Student: What are the two sequences?

Tutor: The target is a ubiquitin-like domain-containing protein from Bacillota: MNEKMSINIEIPGINTTHNFLVPSDMSVSKITVLVLQTLMEEYPDAQGSKNENHMLIQESTGKALVQNCGLKQLGIVNGETLLLV

The starting design is a 92-residue minibinder: MVEKLTEEEVFEEFEGYSKEELKFNLKKNKKAIEEDKEEIEFYEEKIEELEQGESEKAEKKIKYYKRWIKYLKIHLKALELIVKVLKELLKK

Student: Where do they meet?

Tutor: The binder's third helix lies across target strands bearing Met55, Ile57, Leu83 and Val85. Its second helix runs past the target's Asn51 and Asn53, while its opening loop and first helix reach the stretch from Thr61 to Gln67. Every structure here is computed, and every verdict on binding is a prediction rather than a measurement.

Student: Each step starts from the best design so far. What does N29Q do, in the binder's second helix?

Tutor: The modelled interface is essentially unchanged. Asn29 hydrogen-bonds to the target's Asn53, and glutamine, the same amide on a longer stem, keeps that bond. Either length seems to serve, and the starting design stays.

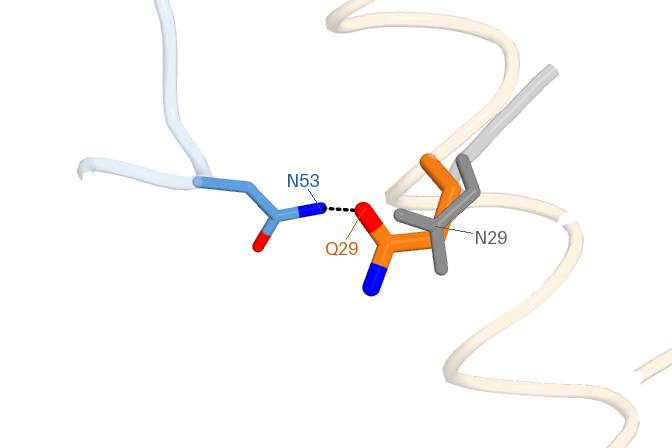
N29Q beside the target's Asn53, with the old side chain gray, the new one orange and target residues blue. Only one of the repeated predictions is pictured each time, with dashes for its possible hydrogen bonds; the text counts only contacts that most of the models share.

Student: What about R67A with L79V, both in the third helix?

Tutor: The modelled interface deteriorates severely, and the binder can no longer be placed reliably. Arg67 forms salt bridges with the target's Glu10 and Glu59, which alanine cannot do, whereas Leu79 only grazes the target's Asn51 and Asn53. Losing the positive charge is the likelier cause, though the pair leaves that unproven.

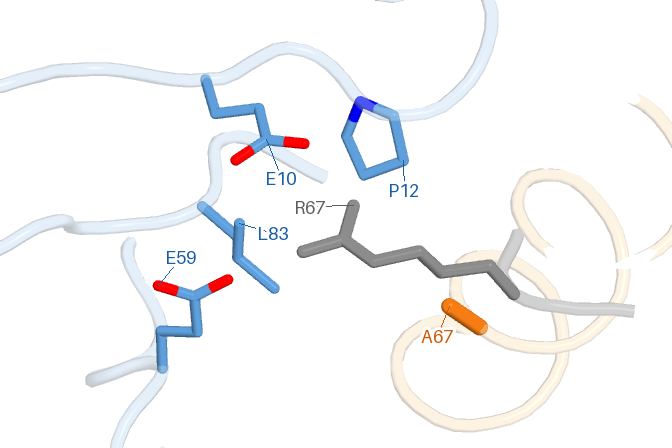
R67A with the target's Glu10, Pro12, Glu59 and Leu83.

Student: And E13D, in the first helix?

Tutor: It is predicted to be helpful. Glu13 touches the target's Gln67 and hydrogen-bonds to its backbone. Asp13 keeps those contacts, settles against Val66 and Asn68, and adds hydrogen bonds to Asn68, including its backbone. The shorter side chain probably holds its carboxylate at a better distance for this loop. This becomes the best design so far.

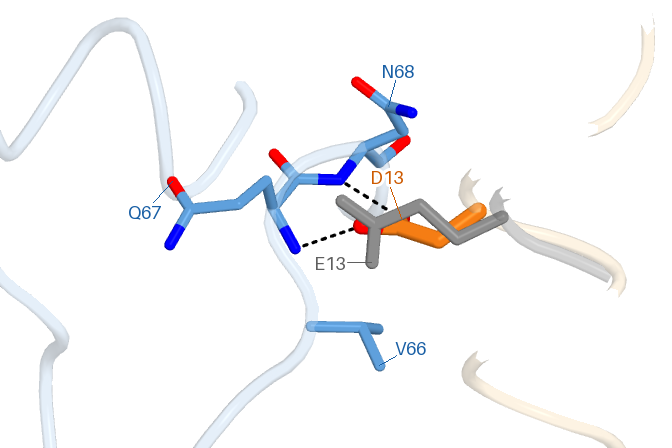
E13D with the target's Val66, Gln67 and Asn68.

Student: How does K28L with I82E fare?

Tutor: The modelled interface deteriorates. Lys28, in the second helix, rests against the target's Asn53, and Ile82, in the third, against its Met55; both replacements hardly reach those partners. The binder's Asp13 also loses part of its hold on Asn68. A charged glutamate plausibly makes a poor neighbor for methionine, but either change could be responsible.

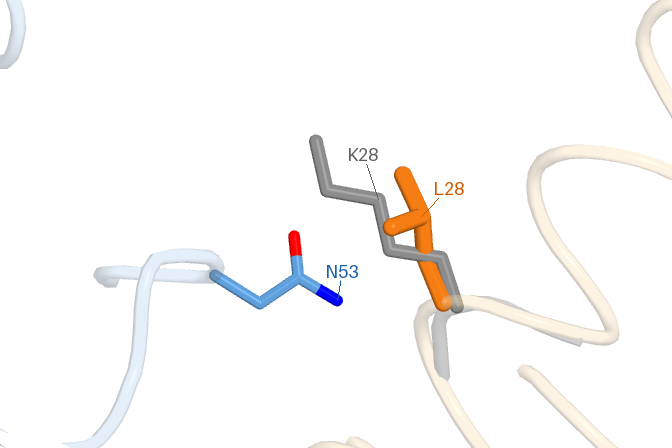
K28L beside the target's Asn53.

Student: What happens with E3Y and E35N?

Tutor: Together they are predicted to be very harmful. In the opening loop, Tyr3 still touches the target's Thr61 and Lys63, but lacks Glu3's backbone-to-backbone hydrogen bond with Thr61. In the second helix, Asn35 makes less contact with the target's Asn51 than Glu35 does, and the binder's Ala32 and Asp36 lose their bonds to it. Two regions loosen at once, so the blame cannot be divided.

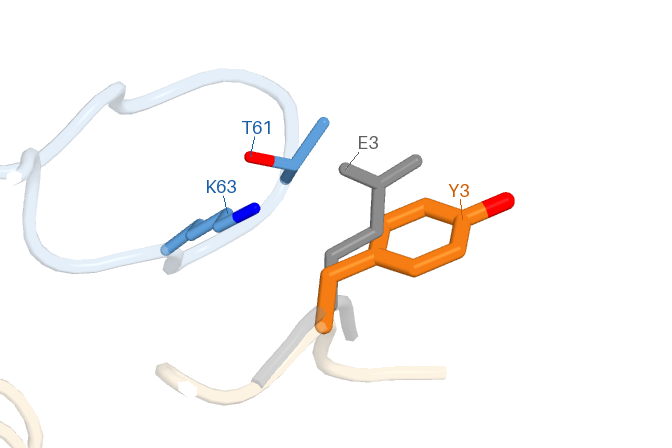
E3Y with the target's Thr61 and Lys63.

Student: And V2L with E35D?

Tutor: The modelled interface improves, and both changes are carried forward. Leu2, like valine, only brushes the target near Thr61, and Asp35 lies against the target's Asn51 as glutamate does. Elsewhere, the binder's Tyr17 gains a hydrogen bond to the target's Asn68, while Asp13 gives one up, along with some contact with Gln67. These small exchanges do not clearly explain the gain.

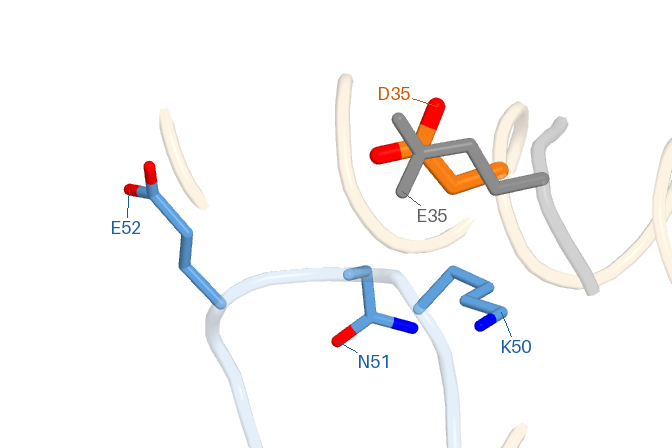
E35D with the target's Lys50, Asn51 and Glu52.

Student: What does D13L with D36E do?

Tutor: The pair is predicted to be very harmful, leaving no trustworthy binding arrangement. Leucine has no polar group to replace Asp13's side-chain bonding with the target's Gln67 and Asn68 loop, which is a plausible cause. Lengthening Asp36 in the second helix might also disturb its hydrogen bond to the target's Asn51.

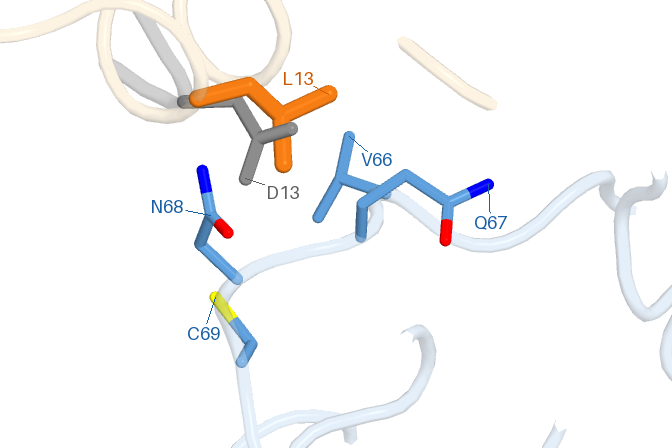
D13L laid onto the earlier design's pose, with the target's Val66, Gln67, Asn68 and Cys69.

Student: How about K28Y with W68G?

Tutor: The modelled interface deteriorates sharply. Tyr28 keeps contact with the target's Asn53 and adds a hydrogen bond to the backbone of Glu52. In the third helix, however, Trp68 covers the target's Pro12, Gly13, Gly48, Ser49 and Val85, while glycine scarcely reaches the first two. Glycine also tends to destabilize helices, making it the stronger suspect.

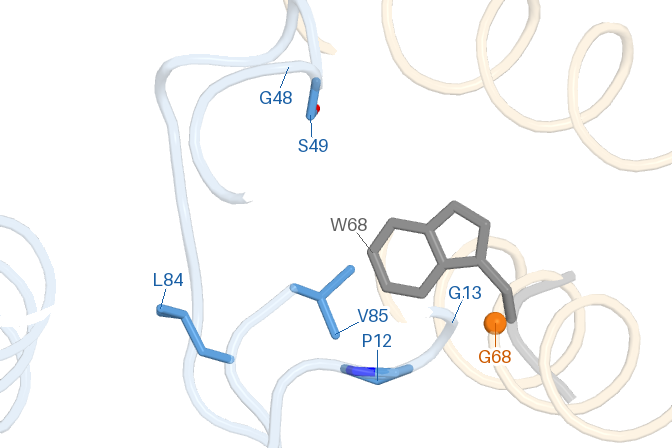
W68G with the target's Pro12, Gly13, Gly48, Ser49, Leu84 and Val85.

Student: What about E9D, in the first helix?

Tutor: That single change is predicted to be very harmful. Glu9 forms a salt bridge with the target's Lys63; Asp9 loses it and touches Val66 instead. The binder's Glu3 and Tyr17 also lose their hydrogen bonds to the target. The charge is the same, so reach seems to matter: the shortening that suits position 13 apparently leaves this carboxylate too far from its partner.

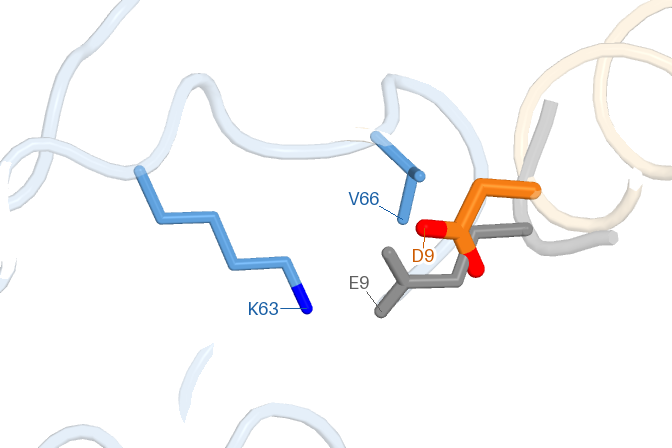
E9D with the target's Lys63 and Val66.

Student: And M1H, at the start of the binder chain?

Tutor: It is predicted to be harmless, but brings no gain and is not kept. Met1 only skims the target's Thr61, and histidine similarly skims Ser60 and Thr61. With so little contact, this position probably contributes little.

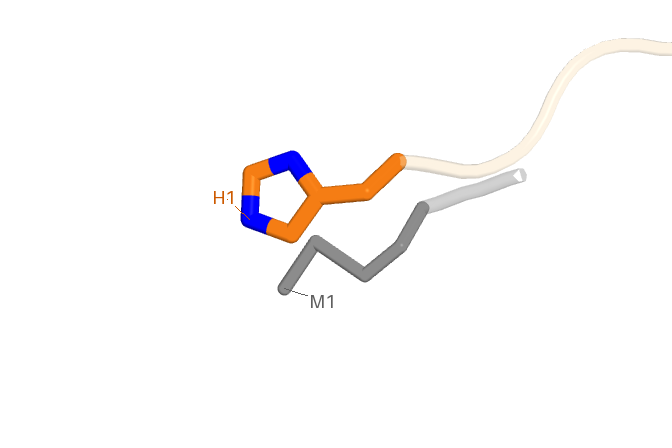
M1H, with no target residue close enough to be drawn.

Student: What comes of L5W with K28M?

Tutor: The modelled interface deteriorates greatly. Leu5, in the opening loop, touches the target's Val66. Tryptophan spreads over Met55 and Ala64 through Gln67, even bonding to the backbone of Ala64. Yet the binder loses the Glu3 backbone bond to Thr61 and the Glu9 salt bridge to Lys63, and Met28 has little contact with Asn53. The bulky ring may displace interactions worth more than those it adds, though its effect is not isolated.

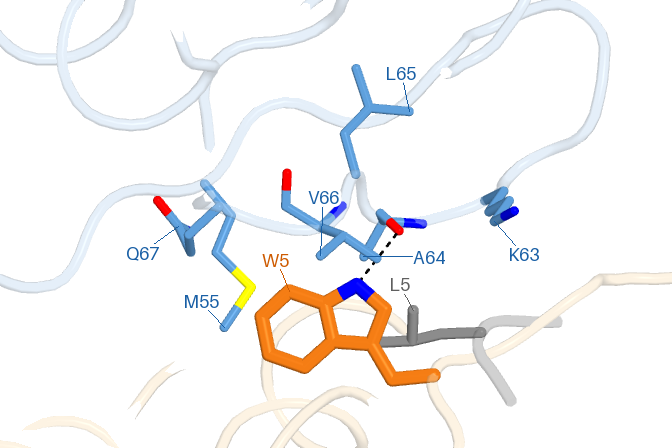
L5W with the target's Met55, Lys63, Ala64, Leu65, Val66 and Gln67.

Student: And D13Q with D36T?

Tutor: A large deterioration of the modelled interface follows. Thr36 preserves the hydrogen bond to the target's Asn51. Gln13, though, merely rests against the target's Gln67, without aspartate's hydrogen bonds, and the binder's Tyr17 loses its bond to Asn68. That points toward position 13, without clearing the threonine.

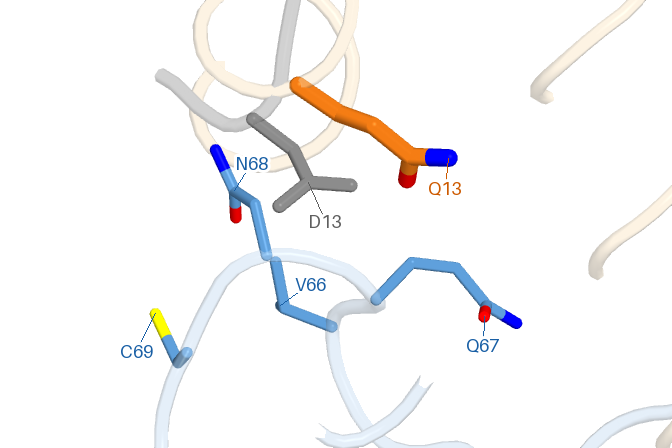
D13Q with the target's Val66, Gln67, Asn68 and Cys69.

Student: What do E3Q and A78S do?

Tutor: They are predicted to be very harmful together. Gln3 keeps the contacts with the target's Thr61 and Lys63, and Ser78, in the third helix, still touches its Met55. The binder's Tyr17 and Ile82 lose contacts while others gain some, so the contacts explain little. Removing a negative charge near lysine, or putting a hydroxyl against methionine, could each be costly.

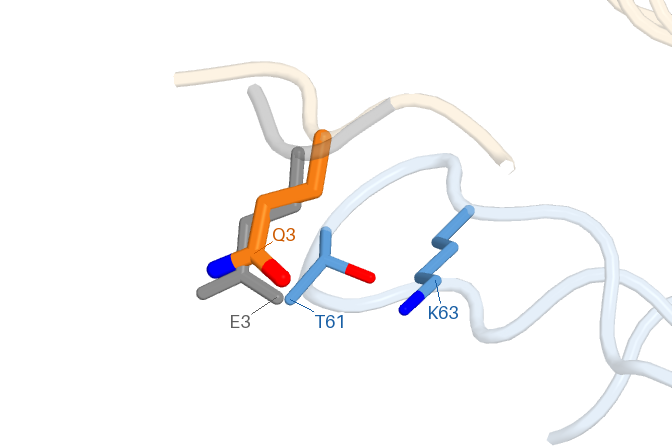
E3Q with the target's Thr61 and Lys63.

Student: How about L2G with I74A?

Tutor: The modelled interface deteriorates markedly. Ile74, in the third helix, sits against the target's Ile57, and alanine is too small to maintain that hydrophobic contact. Position 2 has little contact either way, but glycine may loosen the opening loop, where Glu3 loses its backbone bond to the target's Thr61. Either could contribute.

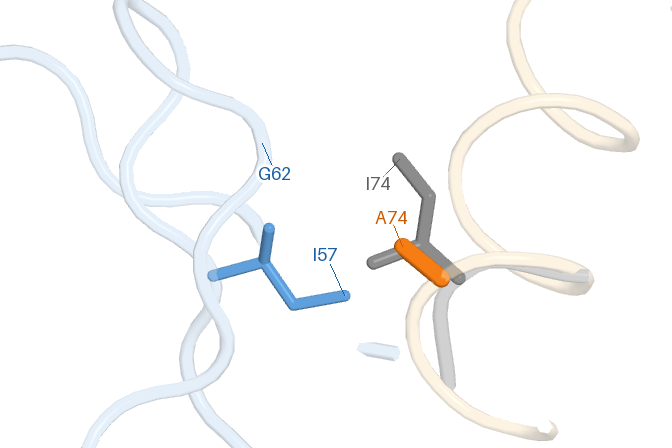
I74A with the target's Ile57 and Gly62.

Student: And W68H with H75K, both in the third helix?

Tutor: The modelled interface improves, making this the best design so far. His68 covers less than tryptophan but, unlike glycine, stays against the target's Pro12 and Gly13. Lys75 preserves histidine's contacts with the target's Met55 and Val85 and its bond to the backbone of Asn53, then adds a bond to the backbone of Val85. That valine ends the target sequence shown, so a positive amine may suit it, although the credit belongs to the pair.

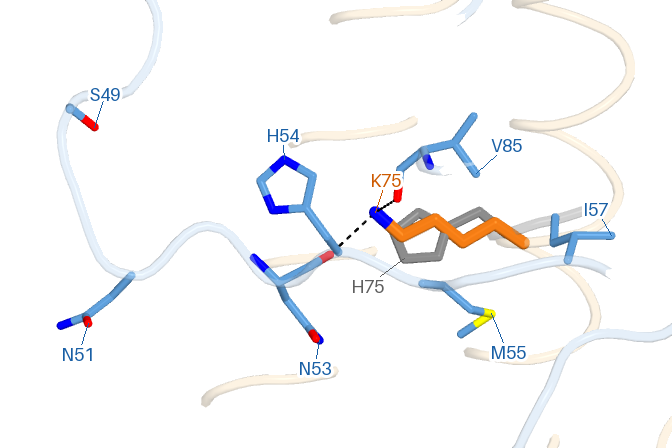
H75K with the target's Ser49, Asn51, Asn53, His54, Met55, Ile57 and Val85.

Student: What happens with L2A and I74Y?

Tutor: The modelled interface holds about level, so neither is kept. Ala2 remains peripheral, while Tyr74 maintains contact with the target's Ile57 and extends to Gly62. The binder's Tyr71 gains a bond to the backbone of the target's Glu59, and Glu3 loses its bond to Thr61, so that loss is not always costly. Position 74 seems able to accommodate a larger side chain.

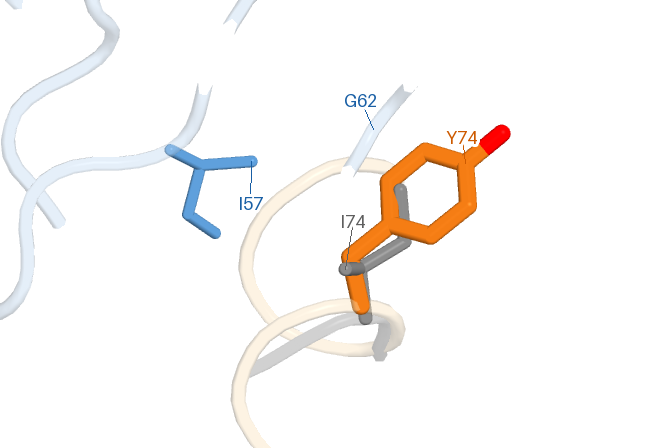
I74Y with the target's Ile57 and Gly62.

Student: What about D13N?

Tutor: It is predicted to be harmful. Asparagine has nearly aspartate's shape and makes the same contacts with the target's Val66, Gln67 and Asn68, so the contacts do not explain the drop. A charged carboxylate may accept stronger hydrogen bonds from this loop than a neutral amide does.

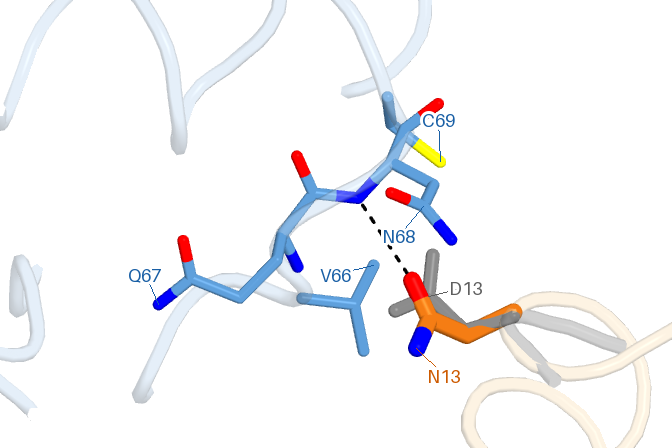
D13N with the target's Val66, Gln67, Asn68 and Cys69.

Student: And D13Q with Y64Q?

Tutor: The modelled interface deteriorates. In the third helix, Gln64 keeps tyrosine's contact with the target's Asn15 and adds a bond to the backbone of Gly13. But the binder's Gln13 again lacks aspartate's hydrogen bonds, and Tyr17 again loses the target's Asn68. The repeated pattern suggests glutamine fits position 13 poorly, though it is never tested alone.

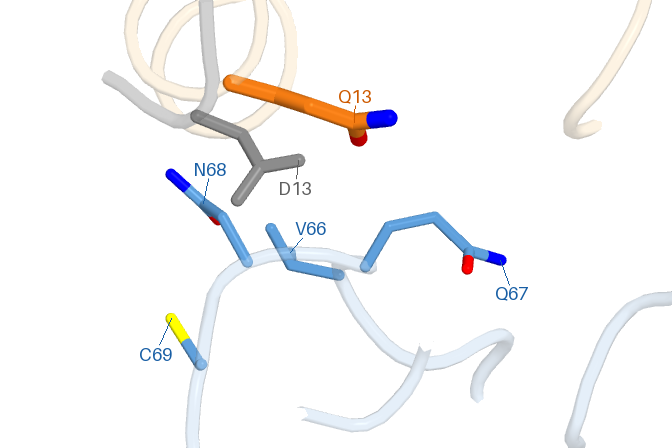
D13Q, here paired with Y64Q, beside the target's Val66, Gln67, Asn68 and Cys69.

Student: Which design is best overall?

Tutor: The one carrying V2L, E13D, E35D, W68H and H75K. Its modelled interface is far better than the starting one, and the prediction is confident: MLEKLTEEEVFEDFEGYSKEELKFNLKKNKKAIEDDKEEIEFYEEKIEELEQGESEKAEKKIKYYKRHIKYLKIKLKALELIVKVLKELLKK

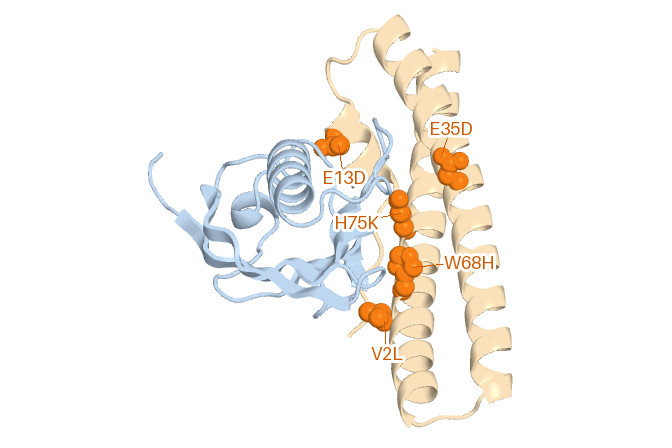
The final complex, with the target pale blue, the binder pale orange and side chains that differ from the start as orange spheres.

Student: So what does this target want from a binder?

Tutor: The predictions favor a largely hydrophobic third-helix face, with Tyr71, Ile74, Ala78 and Leu79 covering the target's Ile57, Leu83, Val85 and Met55. On that helix they also favor His68 against Pro12 and Gly13 together with Lys75 bonding to the backbones of Asn53 and Val85, and probably Arg67 between the target's Glu10 and Glu59.

The clearest preferences come from single changes. Binder position 9 needs glutamate's reach to the target's Lys63, while position 13 does best with short, charged aspartate at the Gln67 and Asn68 loop. Position 29 can offer either amide to the target's Asn53, and Glu3 and Lys28 appear worth retaining.

The predictions argue against shortening Glu9 or neutralizing Asp13. Less certainly, because those changes come in pairs, they discourage tiny side chains at binder positions 67, 68 and 74, polar ones at 78 and 82, and a bulky ring at 5.